Scientist: The target is a LysM domain-containing protein from Pseudonocardiaceae, possibly just one domain of it, and the binder is an antibody Fv.

Target sequence: MAALAAAAISLVYLQASGISGVPDRTTTAHVQVGETLRDVAERSAPGSDPEAVAERISELNGLGGPDAVVRPGQALTVPDGLPAP

Starting antibody: VH: QVQLQQPGAELVKPGASVKLSCKASGYNFAIYTMNWVKQRPGQGLEWIGNILPHNNIINYNERFKSKATLTVDTSSSTAYMQLSSLTSDDSAVYYCARLSRYYGGGAYWGQGTLVTVSA VL: EIVMTQAAPSVPVTPGESVSISCRSSKSLLSSNGYSYLYWFLQRPGQSPQLLIYRASNRASGVPDRFSGSGSGTAFTLRISRVEAEDVGVYYCLQYATLPATFGAGTKLELK

Predicted starting complex, target first:
Amino acid sequence: MAALAAAAISLVYLQASGISGVPDRTTTAHVQVGETLRDVAERSAPGSDPEAVAERISELNGLGGPDAVVRPGQALTVPDGLPAP
Amino acid sequence: QVQLQQPGAELVKPGASVKLSCKASGYNFAIYTMNWVKQRPGQGLEWIGNILPHNNIINYNERFKSKATLTVDTSSSTAYMQLSSLTSDDSAVYYCARLSRYYGGGAYWGQGTLVTVSA
Amino acid sequence: EIVMTQAAPSVPVTPGESVSISCRSSKSLLSSNGYSYLYWFLQRPGQSPQLLIYRASNRASGVPDRFSGSGSGTAFTLRISRVEAEDVGVYYCLQYATLPATFGAGTKLELK
Repeated sequence: MAALAAAAISLVYLQASGISGVPDRTTTAHVQVGETLRDVAERSAPGSDPEAVAERISELNGLGGPDAVVRPGQALTVPDGLPAP
Repeated sequence: QVQLQQPGAELVKPGASVKLSCKASGYNFAIYTMNWVKQRPGQGLEWIGNILPHNNIINYNERFKSKATLTVDTSSSTAYMQLSSLTSDDSAVYYCARLSRYYGGGAYWGQGTLVTVSA
Repeated sequence: EIVMTQAAPSVPVTPGESVSISCRSSKSLLSSNGYSYLYWFLQRPGQSPQLLIYRASNRASGVPDRFSGSGSGTAFTLRISRVEAEDVGVYYCLQYATLPATFGAGTKLELK
């Protein structure tokens, strides 16, 4: 098998996982009116899988899981997936 | 890489307390839960509880709530479990483990501390 | 508290055979996101537990593809194809869907 074929297989694996890992860097986000945990996840780390980010947020805040109910104004520790200023 | 370092053994007397340590390295200690697990000789695994260092959220298994106290020292990346009022039933290996529901969080175990309660 | 049951305390096996190890939970481990928070660990003699499978069916990094997990909700299976001598040890399932986290009693894989 040519080295080119092995590289192609590795690239397919990376594309199948497709998602930047959830950043370890964290910040505080406040839940906005009408937001779910997934909505917070999407805006805090938009380059990452929103289900994984929501799972991580629930873990970081001691919530029951990625579909935990959140309330407007609630402060959450979230992965910071936004560019630094 | 992620490492959890525990002392190999502790010899303690009945009625005393012991404080077990778990030194973490290779990751951001503050943002992952640290779990503690008991294994009696030749027996299975029992979850004792966990602690999330950055906000000090602690969850105990009810059957260990009066036996174990979980703390952290974030400056030294070290988790602690104090076991009080030791009896022979407390003789076991105690593991610390980083466990996560987040799939990228993995699962990492210390080598365990053998606690022997002997007069 | 969710009770995890591994009905077989031991499974004898000849190297090269395939085996299945079962784990059942007293309540569903399925989250609304479609994942079951069920883990499989191997504890080899004298060693710490080692993660094999996370979220019921996903192999952890470095785990050979002869290990596979299946199942959802309350019934889960770990399959080991072409068992090797290094696979000897005790296999535990763990649920981490609901606290307290709970382990099955373990299934010991023994060479015949």

What is the site like?

Colleague: It centres on an acidic helix carrying target E51, E55, R56, E59 and L60, with D24 and D67 in nearby loops. Numbering runs sequentially along each chain, VH and VL separately. Every structure and binding outcome here is computed, with nothing measured.

Scientist: The start is our first reference. What happens with S to V at position 100 in VH and Y to R at position 37 in VL?

Colleague: This candidate is predicted to weaken binding. VL R37 forms a salt bridge with target E55, replacing tyrosine's hydrogen bond and packing. Valine lacks the hydroxyl that VH S100 offers target E59, and the antibody shifts.

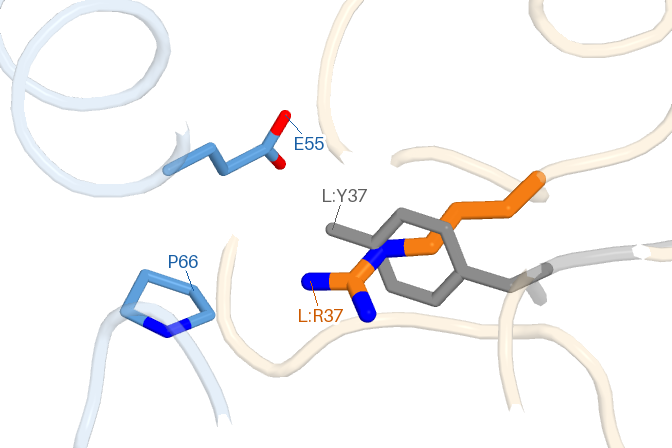
Y to R at VL position 37 beside target E55 and P66, with the old side chain gray, the new one orange and target residues blue. Only one of the repeated predictions is pictured each time, with dashes for its possible hydrogen bonds; the description keeps to bonds found in a majority of the models.

Scientist: And S to D at VH position 100 with Y to D at VL position 37?

Colleague: Binding is predicted to weaken greatly, and no reliable placement emerges. Both acids replace hydrogen-bond partners of target glutamates, so charge repulsion is a likely cause.

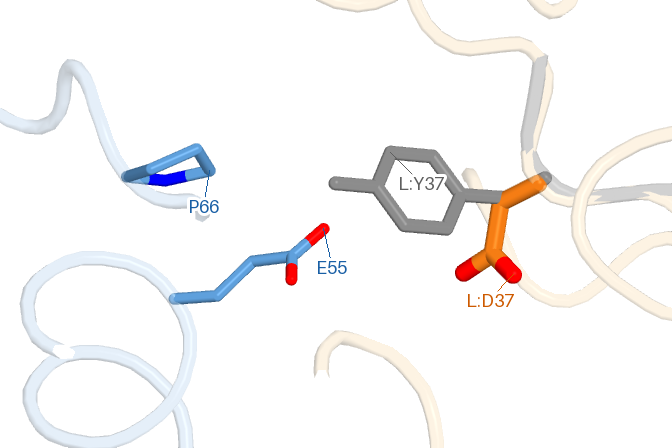
Y to D at VL position 37, overlaid on the reference pose near target E55 and P66.

Scientist: What about I to Y at VH position 31 and S to Q at VL position 32?

Colleague: The pair is predicted to weaken binding. VH Y31 keeps isoleucine's contacts with target R56 and L60 but loses D24. VL Q32 still reaches target D67, now through packing and a backbone hydrogen bond. Either edit could be responsible.

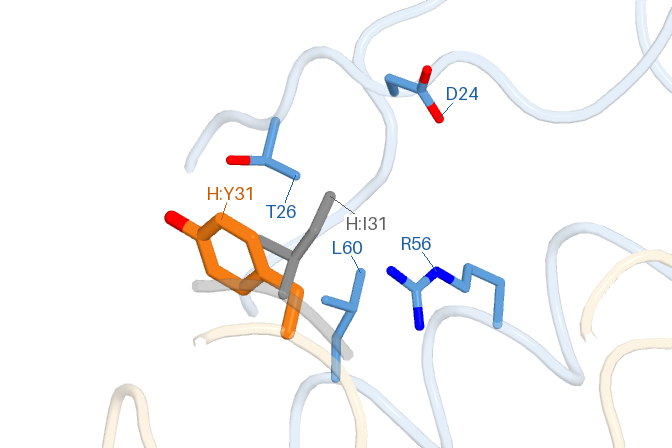
I to Y at VH position 31, with target D24, T26, R56 and L60.

Scientist: Suppose VH takes N to D at position 55, L to F at 99 and Y to F at 103, while VL takes Y to L at 37.

Colleague: That is predicted to weaken binding sharply, leaving no dependable structure. In the reference, VH N55 hydrogen-bonds to the target's L60 backbone and VL Y37 to target E55. Removing both donors may explain it, though the four edits cannot be separated.

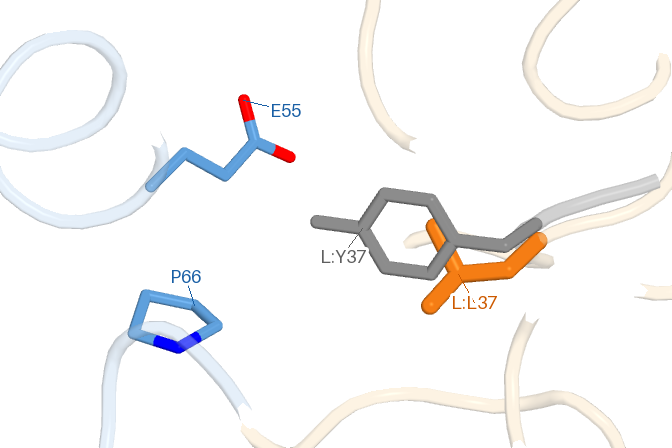
Y to L at VL position 37, superimposed on the reference pose beside target E55 and P66.

Scientist: How do Y to E at position 32 and R to N at position 101, both in VH, fare?

Colleague: They are predicted to weaken binding. VH E32 pairs with target R56 but gives up tyrosine's hydrogen bond to target D24, and VH N101 loses the backbone bond to target E59. The antibody moves, gaining contacts around target G62 while shedding some at L60.

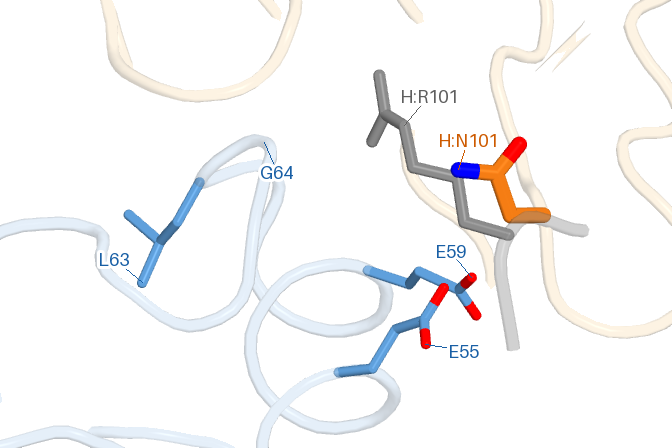
R to N at VH position 101, with target E55, E59, L63 and G64.

Scientist: And S to T at position 100 with A to P at position 107 in VH?

Colleague: Predicted binding weakens greatly, and the docking is uncertain. VH A107 has no steady target contact, so contacts explain little. Proline or the branched threonine might distort CDR-H3, the loop that meets target E59.

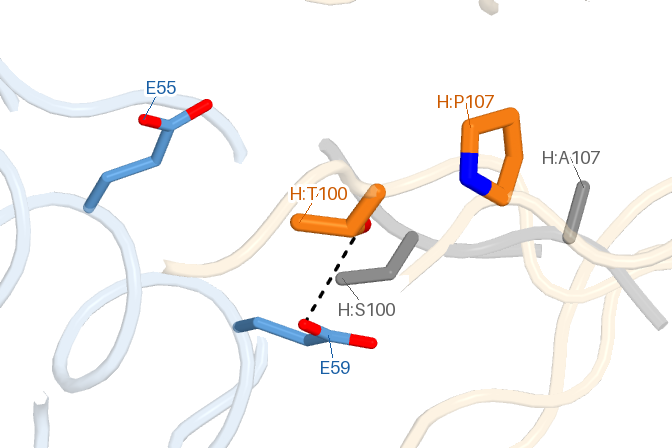
S to T at VH position 100 and A to P at 107, with target E55 and E59.

Scientist: What of S to P at position 100 and R to S at position 101 in VH?

Colleague: This is predicted to weaken binding. Both positions lose their hydrogen bonds to target E59. The bond from VH R101 involves backbone, so its loss suggests a change in the loop's shape.

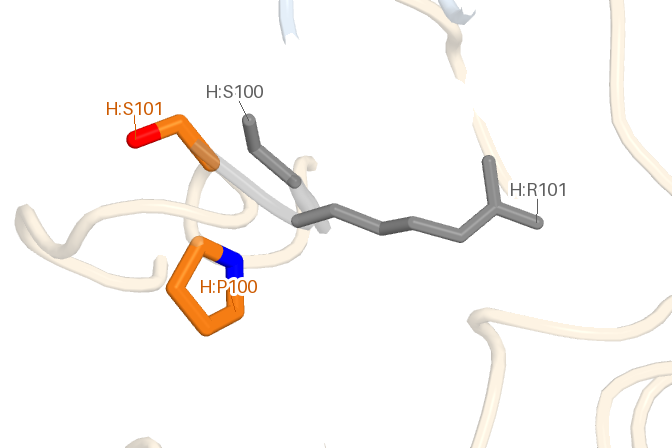
S to P at VH position 100 and R to S at 101, with the old binder laid onto the new pose and no target residue near enough to draw.

Scientist: What follows from I to D at position 31 and L to M at position 99 in VH?

Colleague: They are predicted to weaken binding severely, with no trustworthy arrangement. VH I31 rests against target D24 and L60, and aspartate plausibly suits neither an acidic neighbour nor a greasy one.

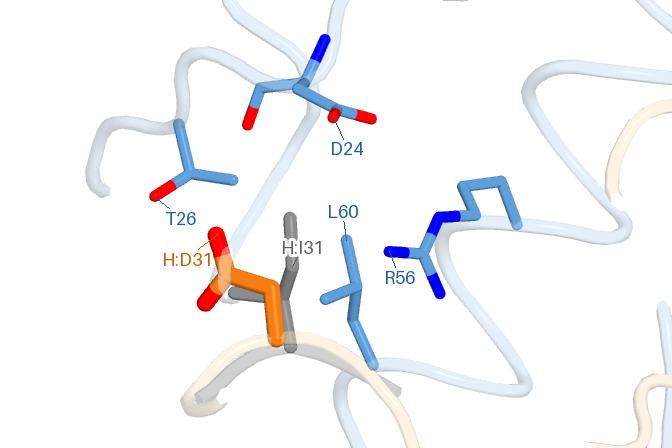
I to D at VH position 31, placed on the reference pose among target D24, T26, R56 and L60.

Scientist: How about Y to W at position 102 and Y to L at position 103 in VH?

Colleague: This candidate is predicted to strengthen binding and becomes the reference. VH Y102 touches target V22, A52 and R56, whereas tryptophan lies along E51, A52 and E55. VH L103 has no steady contact, and VH S100 loses its bond to target E59. The broader ring may cover the helix better, but neither edit is tested alone.

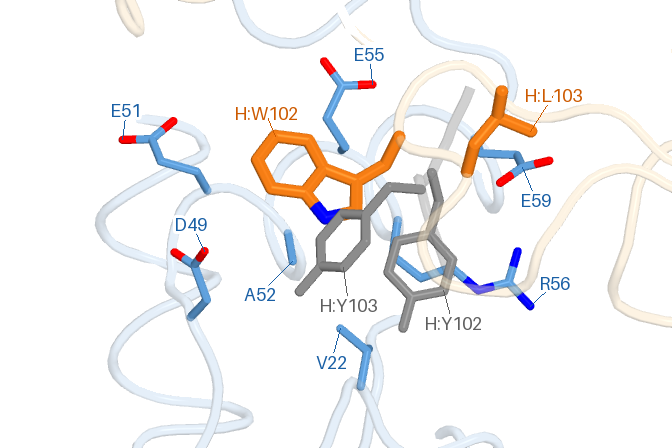
Y to W at VH position 102 and Y to L at 103, near target V22, E51, A52, E55 and R56.

Scientist: Consider T to W at VH position 33, plus S to Y at position 31, A to N at 97 and A to T at 101 in VL.

Colleague: Together they are predicted to weaken binding. VH W33 and VL Y31 gain hydrogen bonds to the target backbone at E59 and G64, respectively, while the other two make no lasting contact. Losses elsewhere, including a salt bridge from VH R101 to target E55, may outweigh those gains.

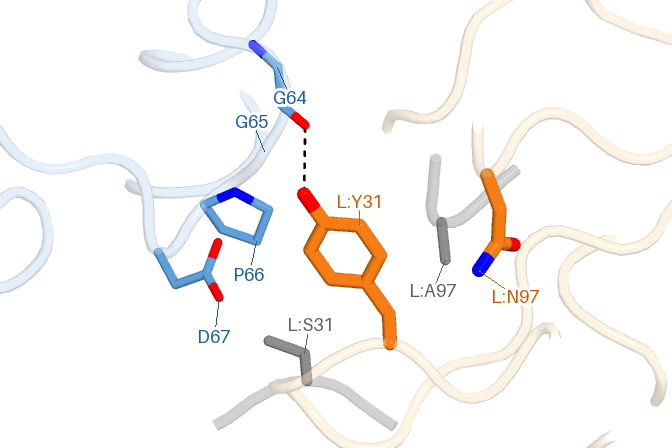
S to Y at VL position 31 and A to N at 97, with target G64, G65, P66 and D67.

Scientist: What about L to Y at VH position 103, with Y to K at position 35, Y to I at 54 and A to Q at 60 in VL?

Colleague: Binding is predicted to strengthen, and all four carry forward. Unlike leucine, the restored VH Y103 nestles against target V22, E55 and R56 and makes a backbone bond to E59. VL K35 turns an idle position into salt bridges with target E51 and E55, matching the helix's charge. VH W102 also reaches target S58, E59 and G64. The other two edits make no steady contact, and individual contributions remain unresolved.

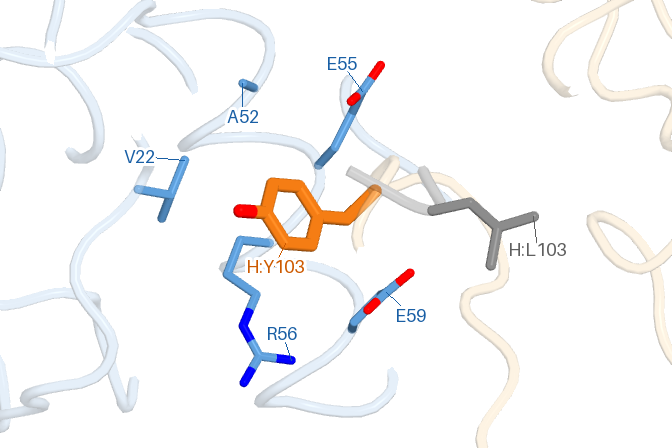
L to Y at VH position 103, with the old binder laid onto the new pose near target V22, A52, E55, R56 and E59.

Scientist: And G to S at VH position 106 with S to P at VL position 32?

Colleague: These are predicted to strengthen binding, giving a new reference. VL P32 leans on target D67 in place of serine's hydrogen bond, and VH Y103 adds contact with target A52. VH S106 does not engage the target. Both edits restrict backbone freedom, so steadier loops are one possible explanation.

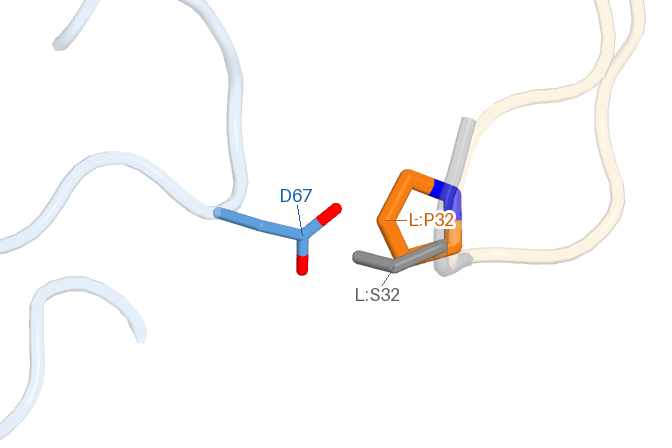
S to P at VL position 32, beside target D67.

Scientist: Suppose VH takes S to T at position 100 and G to P at 104, and VL takes N to Y at 33 and Y to Q at 37.

Colleague: The set is predicted to weaken binding greatly. VL Y33 spreads over target R38, E51 and P66 but loses asparagine's bond to E51, while VL Q37 lets go of target E55. The antibody shifts, and despite new contacts elsewhere, VH R101 and VH W102 lose their backbone bonds to target E59.

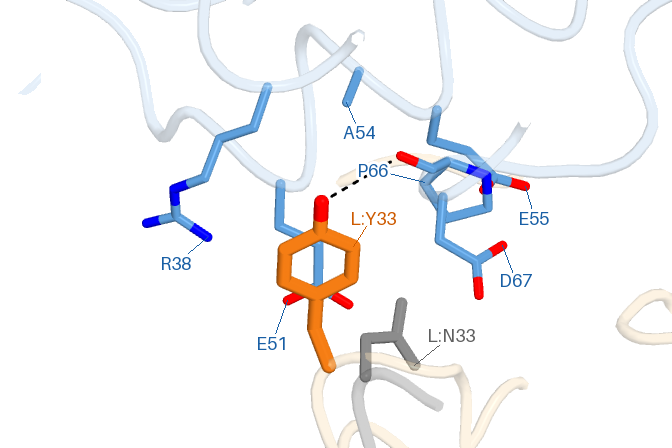
N to Y at VL position 33, with target R38, E51, E55 and P66.

Scientist: What do Y to D at VH position 103 and N to D at VL position 33 do?

Colleague: They are predicted to weaken binding sharply, with no convincing complex. An extensively packed ring and a hydrogen-bond partner of target E51 both become acids, which the nearby glutamates probably repel.

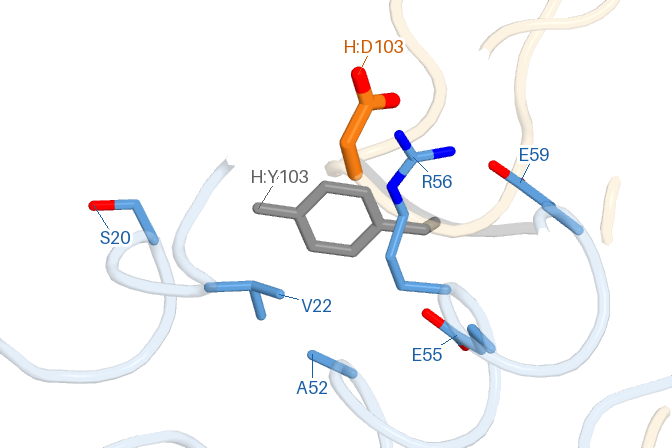
Y to D at VH position 103, overlaid on the reference pose near target V22, A52, E55, R56 and E59.

Scientist: And H to Y at position 54 with G to D at position 104 in VH?

Colleague: Predicted binding is essentially unchanged, so the reference stays. VH Y54 keeps histidine's bond to the target's L60 backbone and adds one to T77, while VH D104 has no steady contact. The extra bonding brings no evident net benefit.

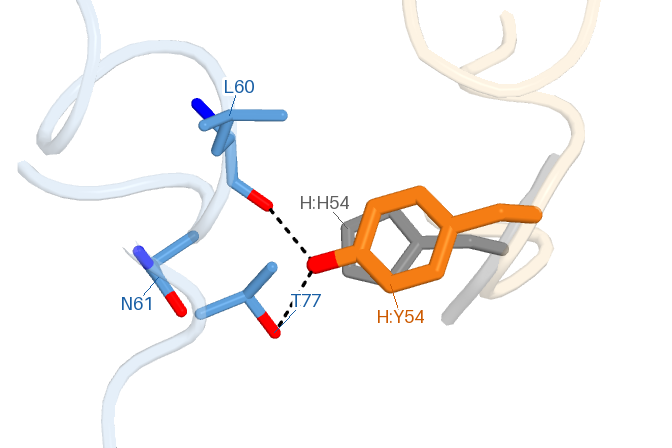
H to Y at VH position 54, with target L60, N61 and T77.

Scientist: How about R to G at VH position 101 and Y to G at VL position 37?

Colleague: This is predicted to weaken binding severely, and its placement is unresolved. Glycine removes the VL ring and hydroxyl that meet target E55, and may loosen the VH backbone that bonds to target E59.

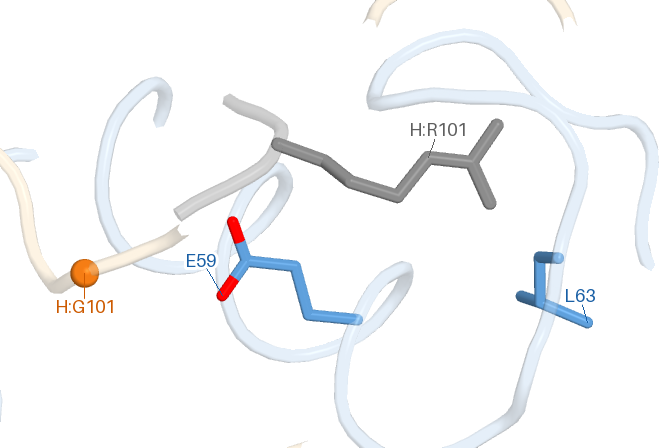
R to G at VH position 101, set on the reference pose beside target E59 and L63.

Scientist: What happens with L to F at position 52 and Y to S at position 103 in VH?

Colleague: Binding is predicted to weaken greatly. VH F52 still touches target L60, and VH S103 hydrogen-bonds to target E59, but tyrosine's packing disappears. The antibody shifts, and VH H54 loses target L60 and T77. The missing ring is a plausible cause, though added bulk at VH position 52 may contribute.

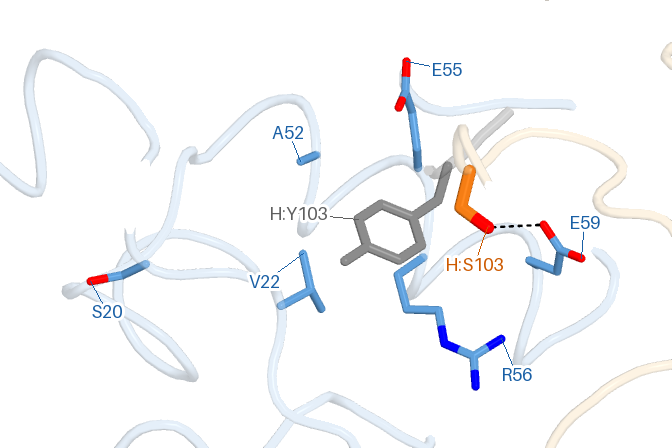
Y to S at VH position 103, with target V22, A52, E55, R56 and E59.

Scientist: Which design comes out best overall?

Colleague: The current reference, predicted to bind far more strongly than the start. It carries W102 and S106 in VH, and P32, K35, I54 and Q60 in VL.

Its sequence: VH: QVQLQQPGAELVKPGASVKLSCKASGYNFAIYTMNWVKQRPGQGLEWIGNILPHNNIINYNERFKSKATLTVDTSSSTAYMQLSSLTSDDSAVYYCARLSRWYGGSAYWGQGTLVTVSA VL: EIVMTQAAPSVPVTPGESVSISCRSSKSLLSPNGKSYLYWFLQRPGQSPQLLIIRASNRQSGVPDRFSGSGSGTAFTLRISRVEAEDVGVYYCLQYATLPATFGAGTKLELK

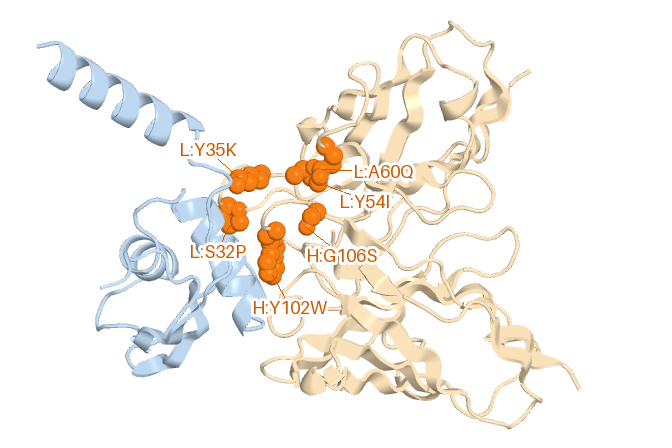
The whole final complex, with the target pale blue, the binder pale orange and side chains that differ from the start as orange spheres.

Scientist: So what does this target want from a binder?

Colleague: The predictions favor large aromatics at VH positions 102 and 103 against the helix, with backbone hydrogen bonds from VH 101 through 103 to target E59. Around target E51 and E55, they favor hydrogen-bond donors and well-placed positive charge, supplied by N33, K35 and Y37 in VL. VL P32 rests against target D67.

In VH, hydrophobic I31 and L52 cover target L60, polar H54 and N55 bond to its backbone, and Y32 spans target D24 and R56. Tyrosine also appears tolerated at VH position 54.

Since the edits come in groups, the cautions are inferences: the predictions disfavor acids facing the target's acids, losing the ring at VL 37, small polar residues at VH 103, and edits that may reshape the loop at VH 100 and 101.